# A minibinder against a Stappiaceae ribosomal-protein-alanine acetyltransferase

The surface covered on this acetyltransferase comprised a β-strand, the loops around it and the face of a neighbouring helix, with charged and hydrophobic side chains interspersed.

Target sequence: MSYVEISFADEAEKASTSRAIEDRLLQSLAKENKQANNDEFILKATDENGHLLGGLRASTSYHWLLIKTLWVDDAVRGGGLGSRLVELAELEAKRLGCHGAWLDTSNETARKFYQGLGYQDFGVLGNRPDQALPDHRRWFMKKDL

Starting binder, 78 residues: MREKSIEVEVPLDPDGSPSNSLLLVRVDEDGNVHVTFLLYRGDEKESHTIVLSREEYERAKEEIREIFVALARAYRRR

Co-folded model of the target and the binder:
Amino acid sequence: MSYVEISFADEAEKASTSRAIEDRLLQSLAKENKQANNDEFILKATDENGHLLGGLRASTSYHWLLIKTLWVDDAVRGGGLGSRLVELAELEAKRLGCHGAWLDTSNETARKFYQGLGYQDFGVLGNRPDQALPDHRRWFMKKDL
Amino acid sequence: MREKSIEVEVPLDPDGSPSNSLLLVRVDEDGNVHVTFLLYRGDEKESHTIVLSREEYERAKEEIREIFVALARAYRRR
Repeated sequence: MSYVEISFADEAEKASTSRAIEDRLLQSLAKENKQANNDEFILKATDENGHLLGGLRASTSYHWLLIKTLWVDDAVRGGGLGSRLVELAELEAKRLGCHGAWLDTSNETARKFYQGLGYQDFGVLGNRPDQALPDHRRWFMKKDL
Repeated sequence: MREKSIEVEVPLDPDGSPSNSLLLVRVDEDGNVHVTFLLYRGDEKESHTIVLSREEYERAKEEIREIFVALARAYRRR
């Protein structure tokens, strides 16, 4: 091999390039981890009239649930729907073979919400006092299921 | 990897607030519909699941919702 070219993908090829890389990685990992389950699911919560009240997007990988998004309409916030959506996601993850769940958030209110559900920090990204946004944090949290 | 959608129906209590009891609708890989009634009474809960074909679910879904609401209210009053 006399030359290797490295470049940034442009907008037109980002999606296809991303899929190609992910497929190649999954093929390589499948040889070593044949029992891994890679699922994606969404919980969609509606009232009896079909109006959206909240939702949760999640995926599973190597027996861990990743909670990607949790949203609850402000009008029904504080009524426990968020915690029930997380509980349902954890139950679905167990059905799919998961033994743990994790997430990350930069929202301290969300961090406290997950702490009340048994999640604990396992990592934090923070800025130094001399960097931009010195108060910004991103917490990585997990729970054994 | 395909994203699956699981519907969670939240009936409203008479005062307009979301009920604690939930109706969960999940479609499996064979197209069958798993309908789960999650009934809550304080710290207690019961879970009941029935499995229907897609056609059976579409035909009966309004009746299923009516039964669920009645059961959720009766369970909460026990």

All structures and binding effects here were computed, and would need confirming by experiment. The starting binder could not be placed reliably on the target. Each step applied script-chosen substitutions to the running best.

## The binder's first strand and its neighbours

Step 1. Carrying V8Y+V10R, the binder was probably weaker than the start, which remained the running best. Both first-strand valines gave way to larger, more polar residues. Neither design had a dependable pose, so contacts could not explain the difference.

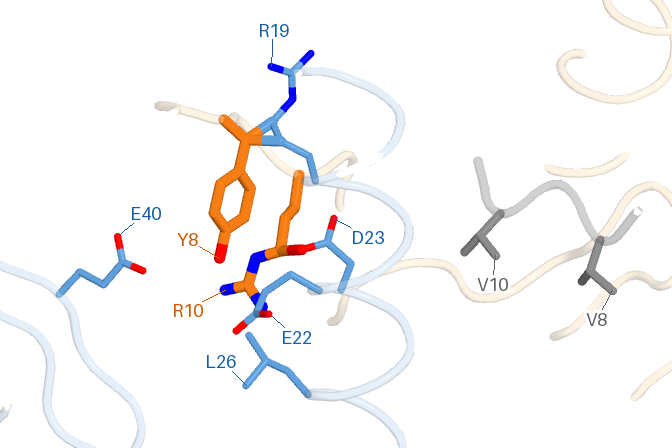
V8Y+V10R near target R19, E22, D23, L26 and E40, with the old binder laid onto the new pose, old side chains gray, new ones orange and target residues blue. Dashes in these pictures mark polar contacts in a single prediction; a bond that most other predictions lack is treated as absent in the text.

Step 2. With K4F in place, the target was predicted to be engaged better, and this became the running best. A defined pose appeared, in which binder F4 made backbone hydrogen bonds with target E40 and I42 and rested against target F41, E92 and L96. Replacing a flexible, charged lysine with an aromatic ring plausibly anchored the first strand alongside the target's strand.

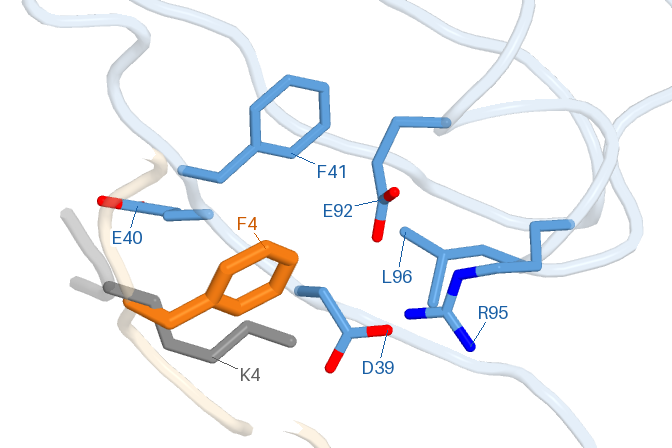
K4F with target D39, E40, F41, E92, R95 and L96.

Step 3. F4L+E7Y likely disfavored complex formation strongly and was dropped. The pose became uncertain. Leucine may have covered the patch at target F41 less fully than the ring had, while binder E7 had only grazed target K44. The two effects were not separated.

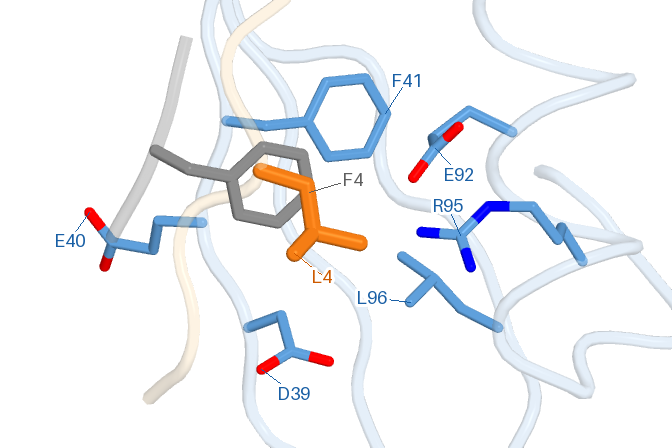
F4L laid onto the earlier pose, with target D39, E40, F41, E92, R95 and L96.

Step 4. Carrying V8D+R26E, the binder was probably much weaker than the running best. Binder V8 had hydrogen-bonded through its backbone to target K44 and T46 and touched A45, while binder R26, on the second strand, lay near the like-charged target R95. No reliable pose survived. Aspartate is a poor strand former and costly to bury, which may have outweighed any attraction gained at position 26.

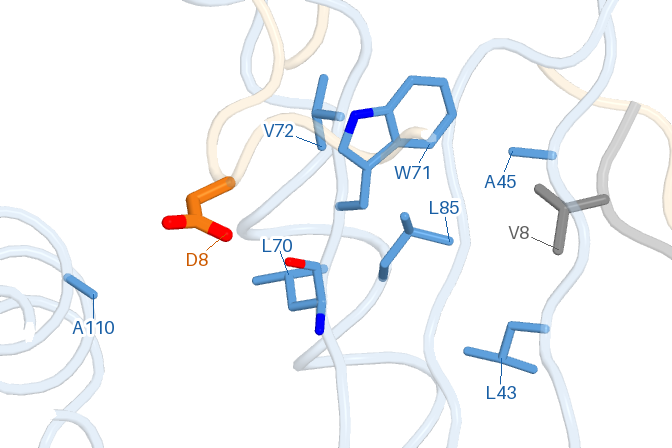
V8D laid onto the earlier pose, with target residues including L43, A45 and L85.

Step 5. With R26N in place, modelled engagement was worse than for the running best. Removing the positive charge beside target R95 might have seemed helpful, yet the binder lost its defined placement. The contacts did not explain this, though arginine's long chain may have offered something asparagine could not.

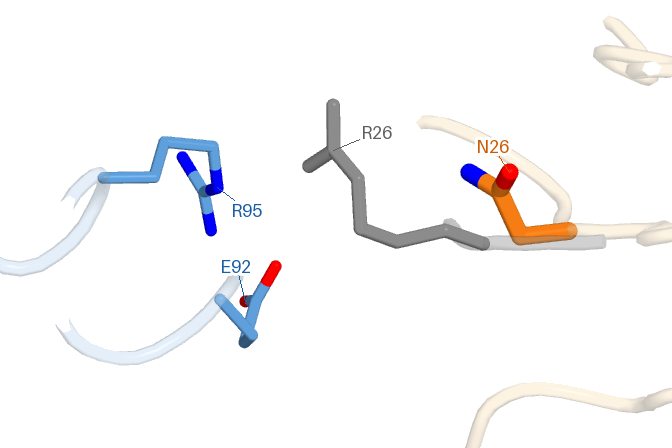
R26N with target E92 and R95.

Step 6. I6G+R65N likely disfavored complex formation by a wide margin. Binder I6 had paired its backbone with target I42 and K44 and leaned on L43 and E92, whereas binder R65, in the helix, had no lasting target contact. The variant could not be placed confidently. Glycine, which removes the side chain and loosens a strand, was the more plausible cause, though it was not tested alone.

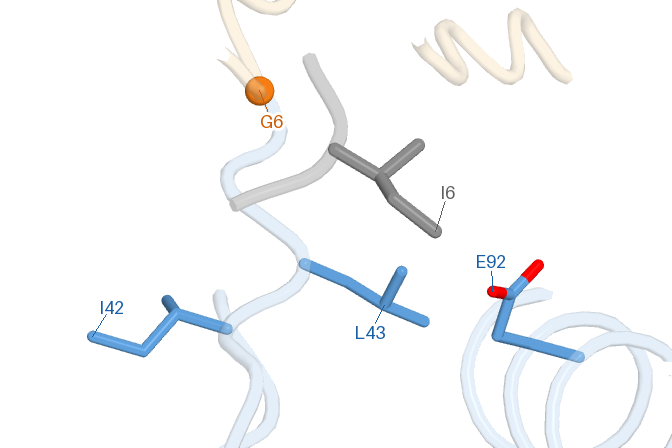
I6G laid onto the earlier pose, with target I42, L43 and E92.

Step 7. Carrying F4W+V10I, the binder was probably far weaker than the running best. Binder F4 had lain against target F41, and binder V10 had bonded to the backbone of target T46 and touched L53. Both replacements were bulkier, and the pose dissolved. Crowding at either site could have been responsible.

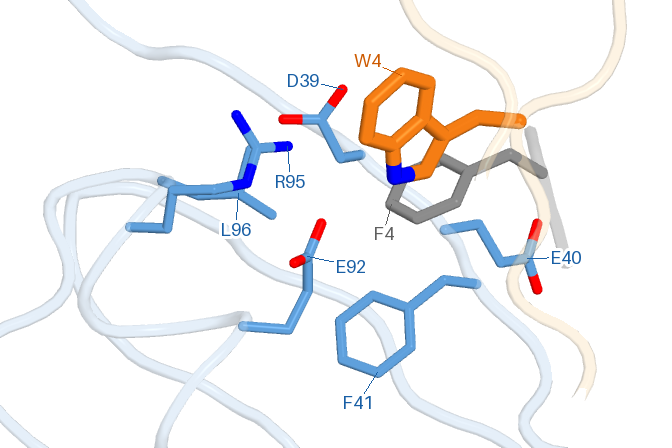
F4W with target D39, E40, F41, E92, R95 and L96.

Step 8. With E3R in place, the target was predicted to be engaged about as well as by the running best. Binder E3 had sat near the like-charged target E40, and arginine formed salt bridges with target E22 and E40. Exposed ion pairs often gain little over contact with water, which may explain the tie. E3 was retained.

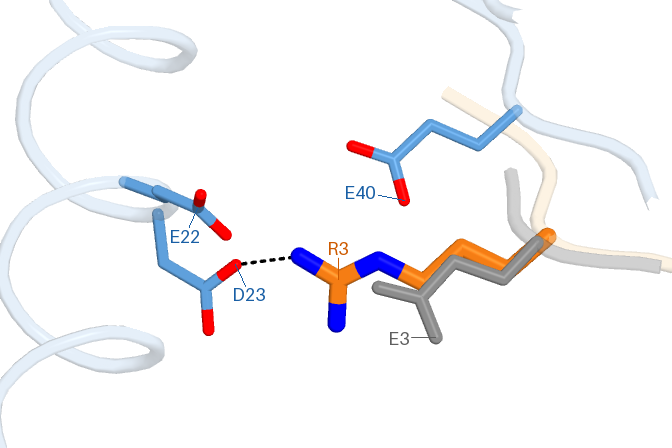
E3R with target E22, D23 and E40.

## The target's acidic loop, strand and helix face

Step 9. E3Y+L12V likely disfavored complex formation and was not kept. Binder L12, in the loop after the first strand, had touched target D47 and E48 and made a backbone hydrogen bond to E48. Although tyrosine removed the charge facing target E40, no dependable pose remained. Valine may have been too short for the loop contact, but either substitution could have mattered.

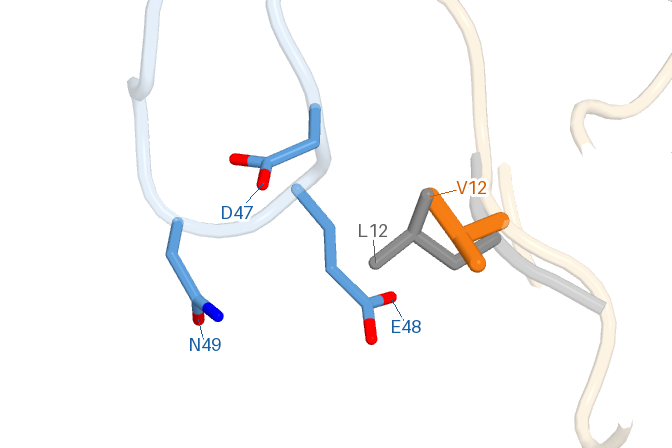
L12V with target D47, E48 and N49.

Step 10. Carrying E9L+L22F, the binder was probably much stronger, and it became the running best. Binder E9 had only brushed target T46, whereas L9 lay against target D47 and E48, removing a negative charge beside that acidic loop. On the second strand, binder L22 had touched target R84, and F22 also reached L81 and L88 of the same helix. Binder P18 gained contact with target G79 and binder R73 a salt bridge to target E48, while binder S5 and L12 lost side contacts with target I42 and E48, respectively. Broader nonpolar coverage plausibly helped, but the credit belonged to the pair.

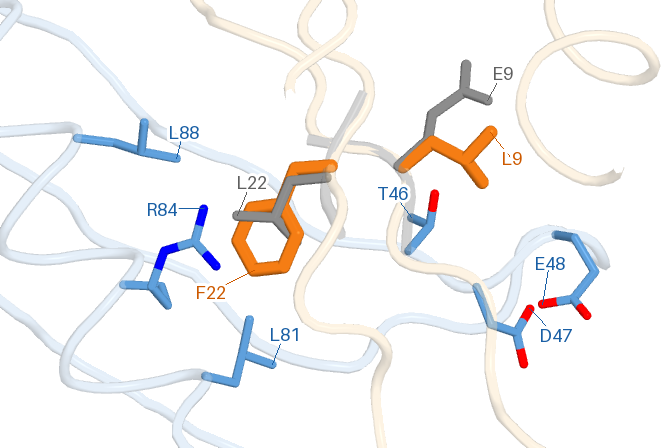
E9L+L22F with target T46, D47, E48, L81, R84 and L88.

Step 11. With E3D+L12Y in place, predicted engagement was far worse than for the running best. Binder D3 still faced the negative target E40. Binder Y12 touched and hydrogen-bonded to target D47, but lacked leucine's contact with target L53 and its backbone bond to E48. Binder L9, P18 and N20 also lost contacts with target E48, G79 and R84, respectively. Despite gains elsewhere, the pattern suggested a displaced binder loop.

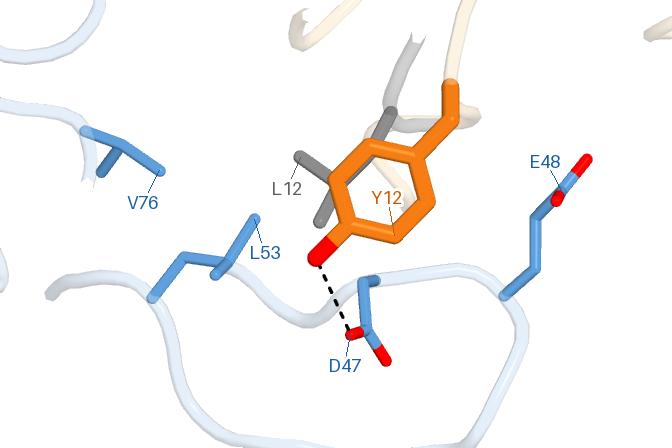
L12Y with target D47, E48, L53 and V76.

Step 12. S5V+E66R likely favored complex formation, and both were carried forward in the new running best. Binder S5 had skimmed target I42, and V5 lightly touched I42 and K44. Binder position 66, in the helix, made no persistent target contact in either form. Contacts explained little, although valine's preference for strands or the added positive charge may have helped.

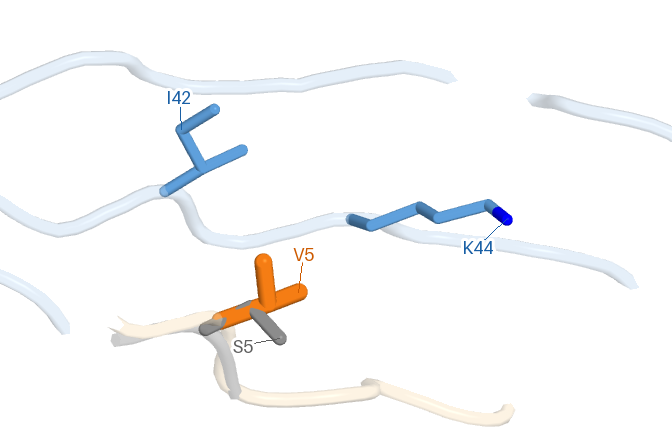
S5V with target I42 and K44.

## Around the binder's loop and neighbouring strands

Step 13. Carrying V10M+Y40W, the binder was probably weaker than the running best. Binder M10 kept valine's contacts with target T46 and L53 and reached L81, which binder F22 no longer touched. On the third strand, binder Y40 had rested against and hydrogen-bonded to target R84, whereas W40 had no stable contact. Methionine may have displaced F22, and the loss of tyrosine's hydroxyl may have added to the cost.

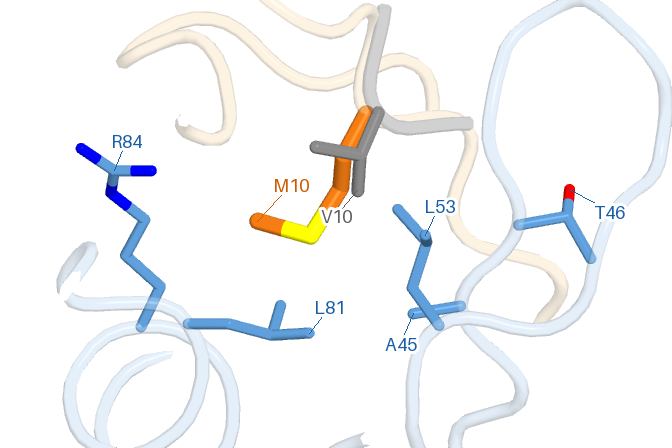
V10M with target A45, T46, L53, L81 and R84.

Step 14. With L12M in place, the target was expected to be engaged about as well as by the running best, which kept L12. Binder M12 preserved the contact with target D47 and the backbone bond to E48, and also touched L53. A flexible nonpolar chain of similar size seemed an adequate substitute.

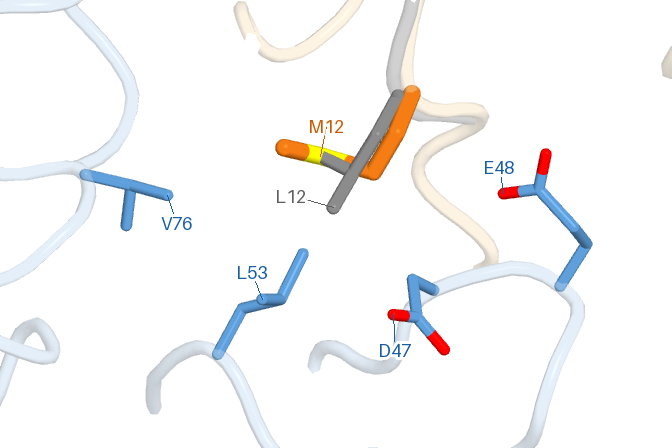
L12M with target D47, E48, L53 and V76.

Step 15. G16W+N20E likely disfavored complex formation strongly. In the binder's loop, G16 had just reached target V76 and N20 had made a backbone hydrogen bond to target R84. Neither replacement held a steady contact. Binder V10 and L12 gained contacts with target E48, but binder R73 lost its salt bridge there and binder V8 its packing against target K44. Glycine and asparagine accommodate unusual backbone angles, so the loop may have changed shape.

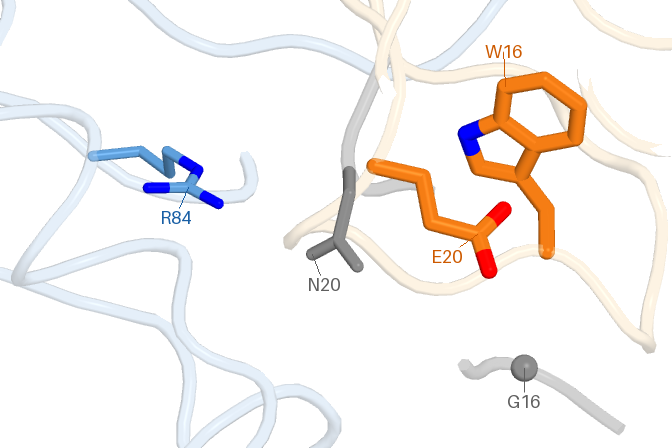
G16W+N20E with target R84.

Step 16. Carrying L12H, the binder was probably weaker than the running best. Binder H12 kept leucine's contacts and added packing and a hydrogen bond with target E48. However, the bond from binder N20 to target R84 and the salt bridge from binder R73 to target E48 disappeared. The polar ring may have competed with R73 for the same glutamate.

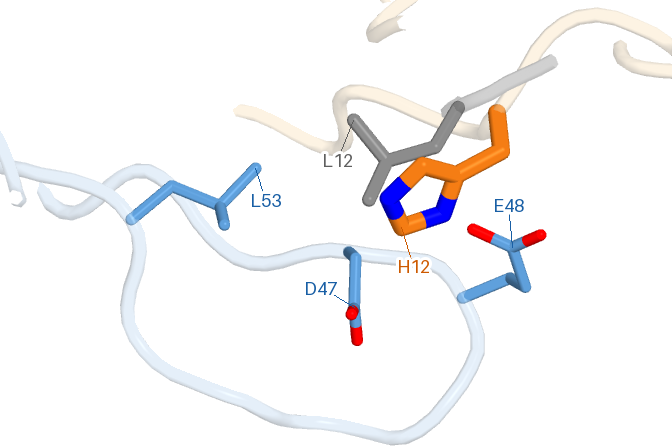
L12H with target D47, E48 and L53.

Step 17. With V10R in place, modelled engagement was far worse than for the running best. Binder V10 had paired with target T46 and nestled against L53, and with arginine no trustworthy pose remained. A long, charged side chain probably did not suit this hydrophobic spot, a reading consistent with step 1.

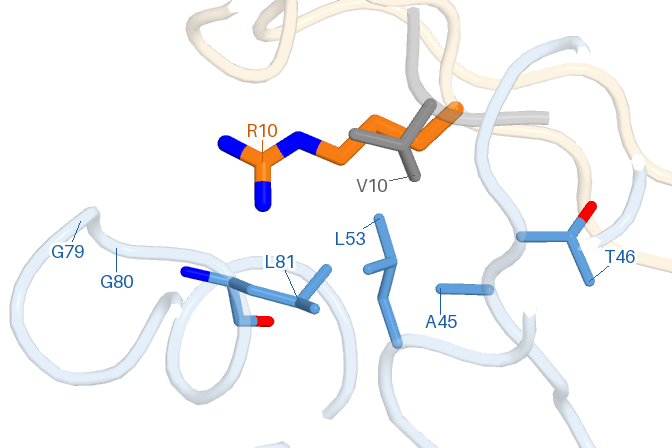
V10R with target A45, T46, L53, G79, G80 and L81.

Step 18. L12R+L24Y likely disfavored complex formation and was set aside. Binder R12 kept leucine's contacts and added a salt bridge to target D47, while binder Y24, on the second strand, touched target L88 as leucine had. Binder V69 gained contact with target E48, and binder V8 lost its packing against target K44. The contacts did not clearly explain the decline.

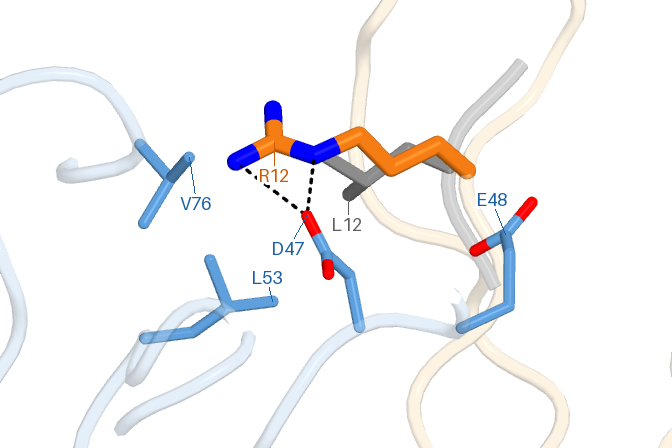
L12R with target D47, E48, L53 and V76.

## The interface as a whole

The overall best came from step 12 and carried K4F+S5V+E9L+L22F+E66R. It had a confidently modelled interface and was predicted to bind far better than the start.

Final binder: MREFVIEVLVPLDPDGSPSNSFLLVRVDEDGNVHVTFLLYRGDEKESHTIVLSREEYERAKEEIRRIFVALARAYRRR

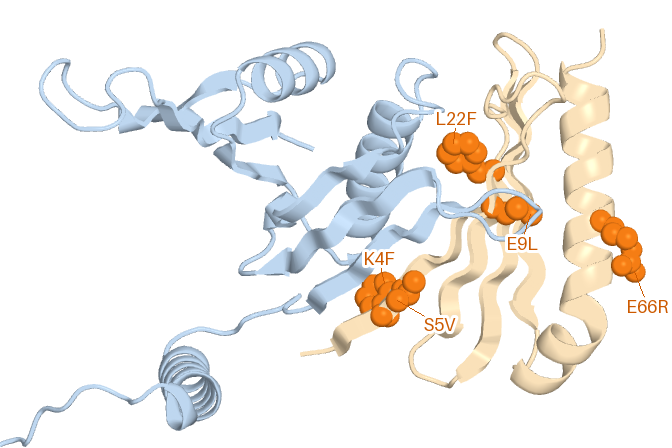
The whole final complex, with the target pale blue, the binder pale orange and side chains that differ from the start as orange spheres.

The predictions favored a binder strand paired backbone to backbone with target E40 through T46, using binder positions 2, 4, 6, 8 and 10. Its preferred side chains were nonpolar: phenylalanine at 4 against target F41, isoleucine at 6 against L43, and compact valines at 8 and 10 against A45 and L53. Phenylalanine at 4 was the only substitution shown to help on its own.

On the target's helix, the models favored binder F22 and L24 over the leucine-rich face, with Y40 and the backbone of N20 holding target R84. At the target's acidic loop, they favored leucine at binder position 9, leucine or methionine at 12, and R73 bridging to target E48.

The predictions argued against arginine at binder position 10, histidine at 12 and asparagine at 26. Paired substitutions also cautioned, less conclusively, against glycine or aspartate in the paired strand, resizing F4, and replacing G16, N20 or Y40. New salt bridges at positions 3 and 12 came with no predicted gain, so the models favored an intact strand pairing and well-fitted nonpolar contacts over simply matching charges.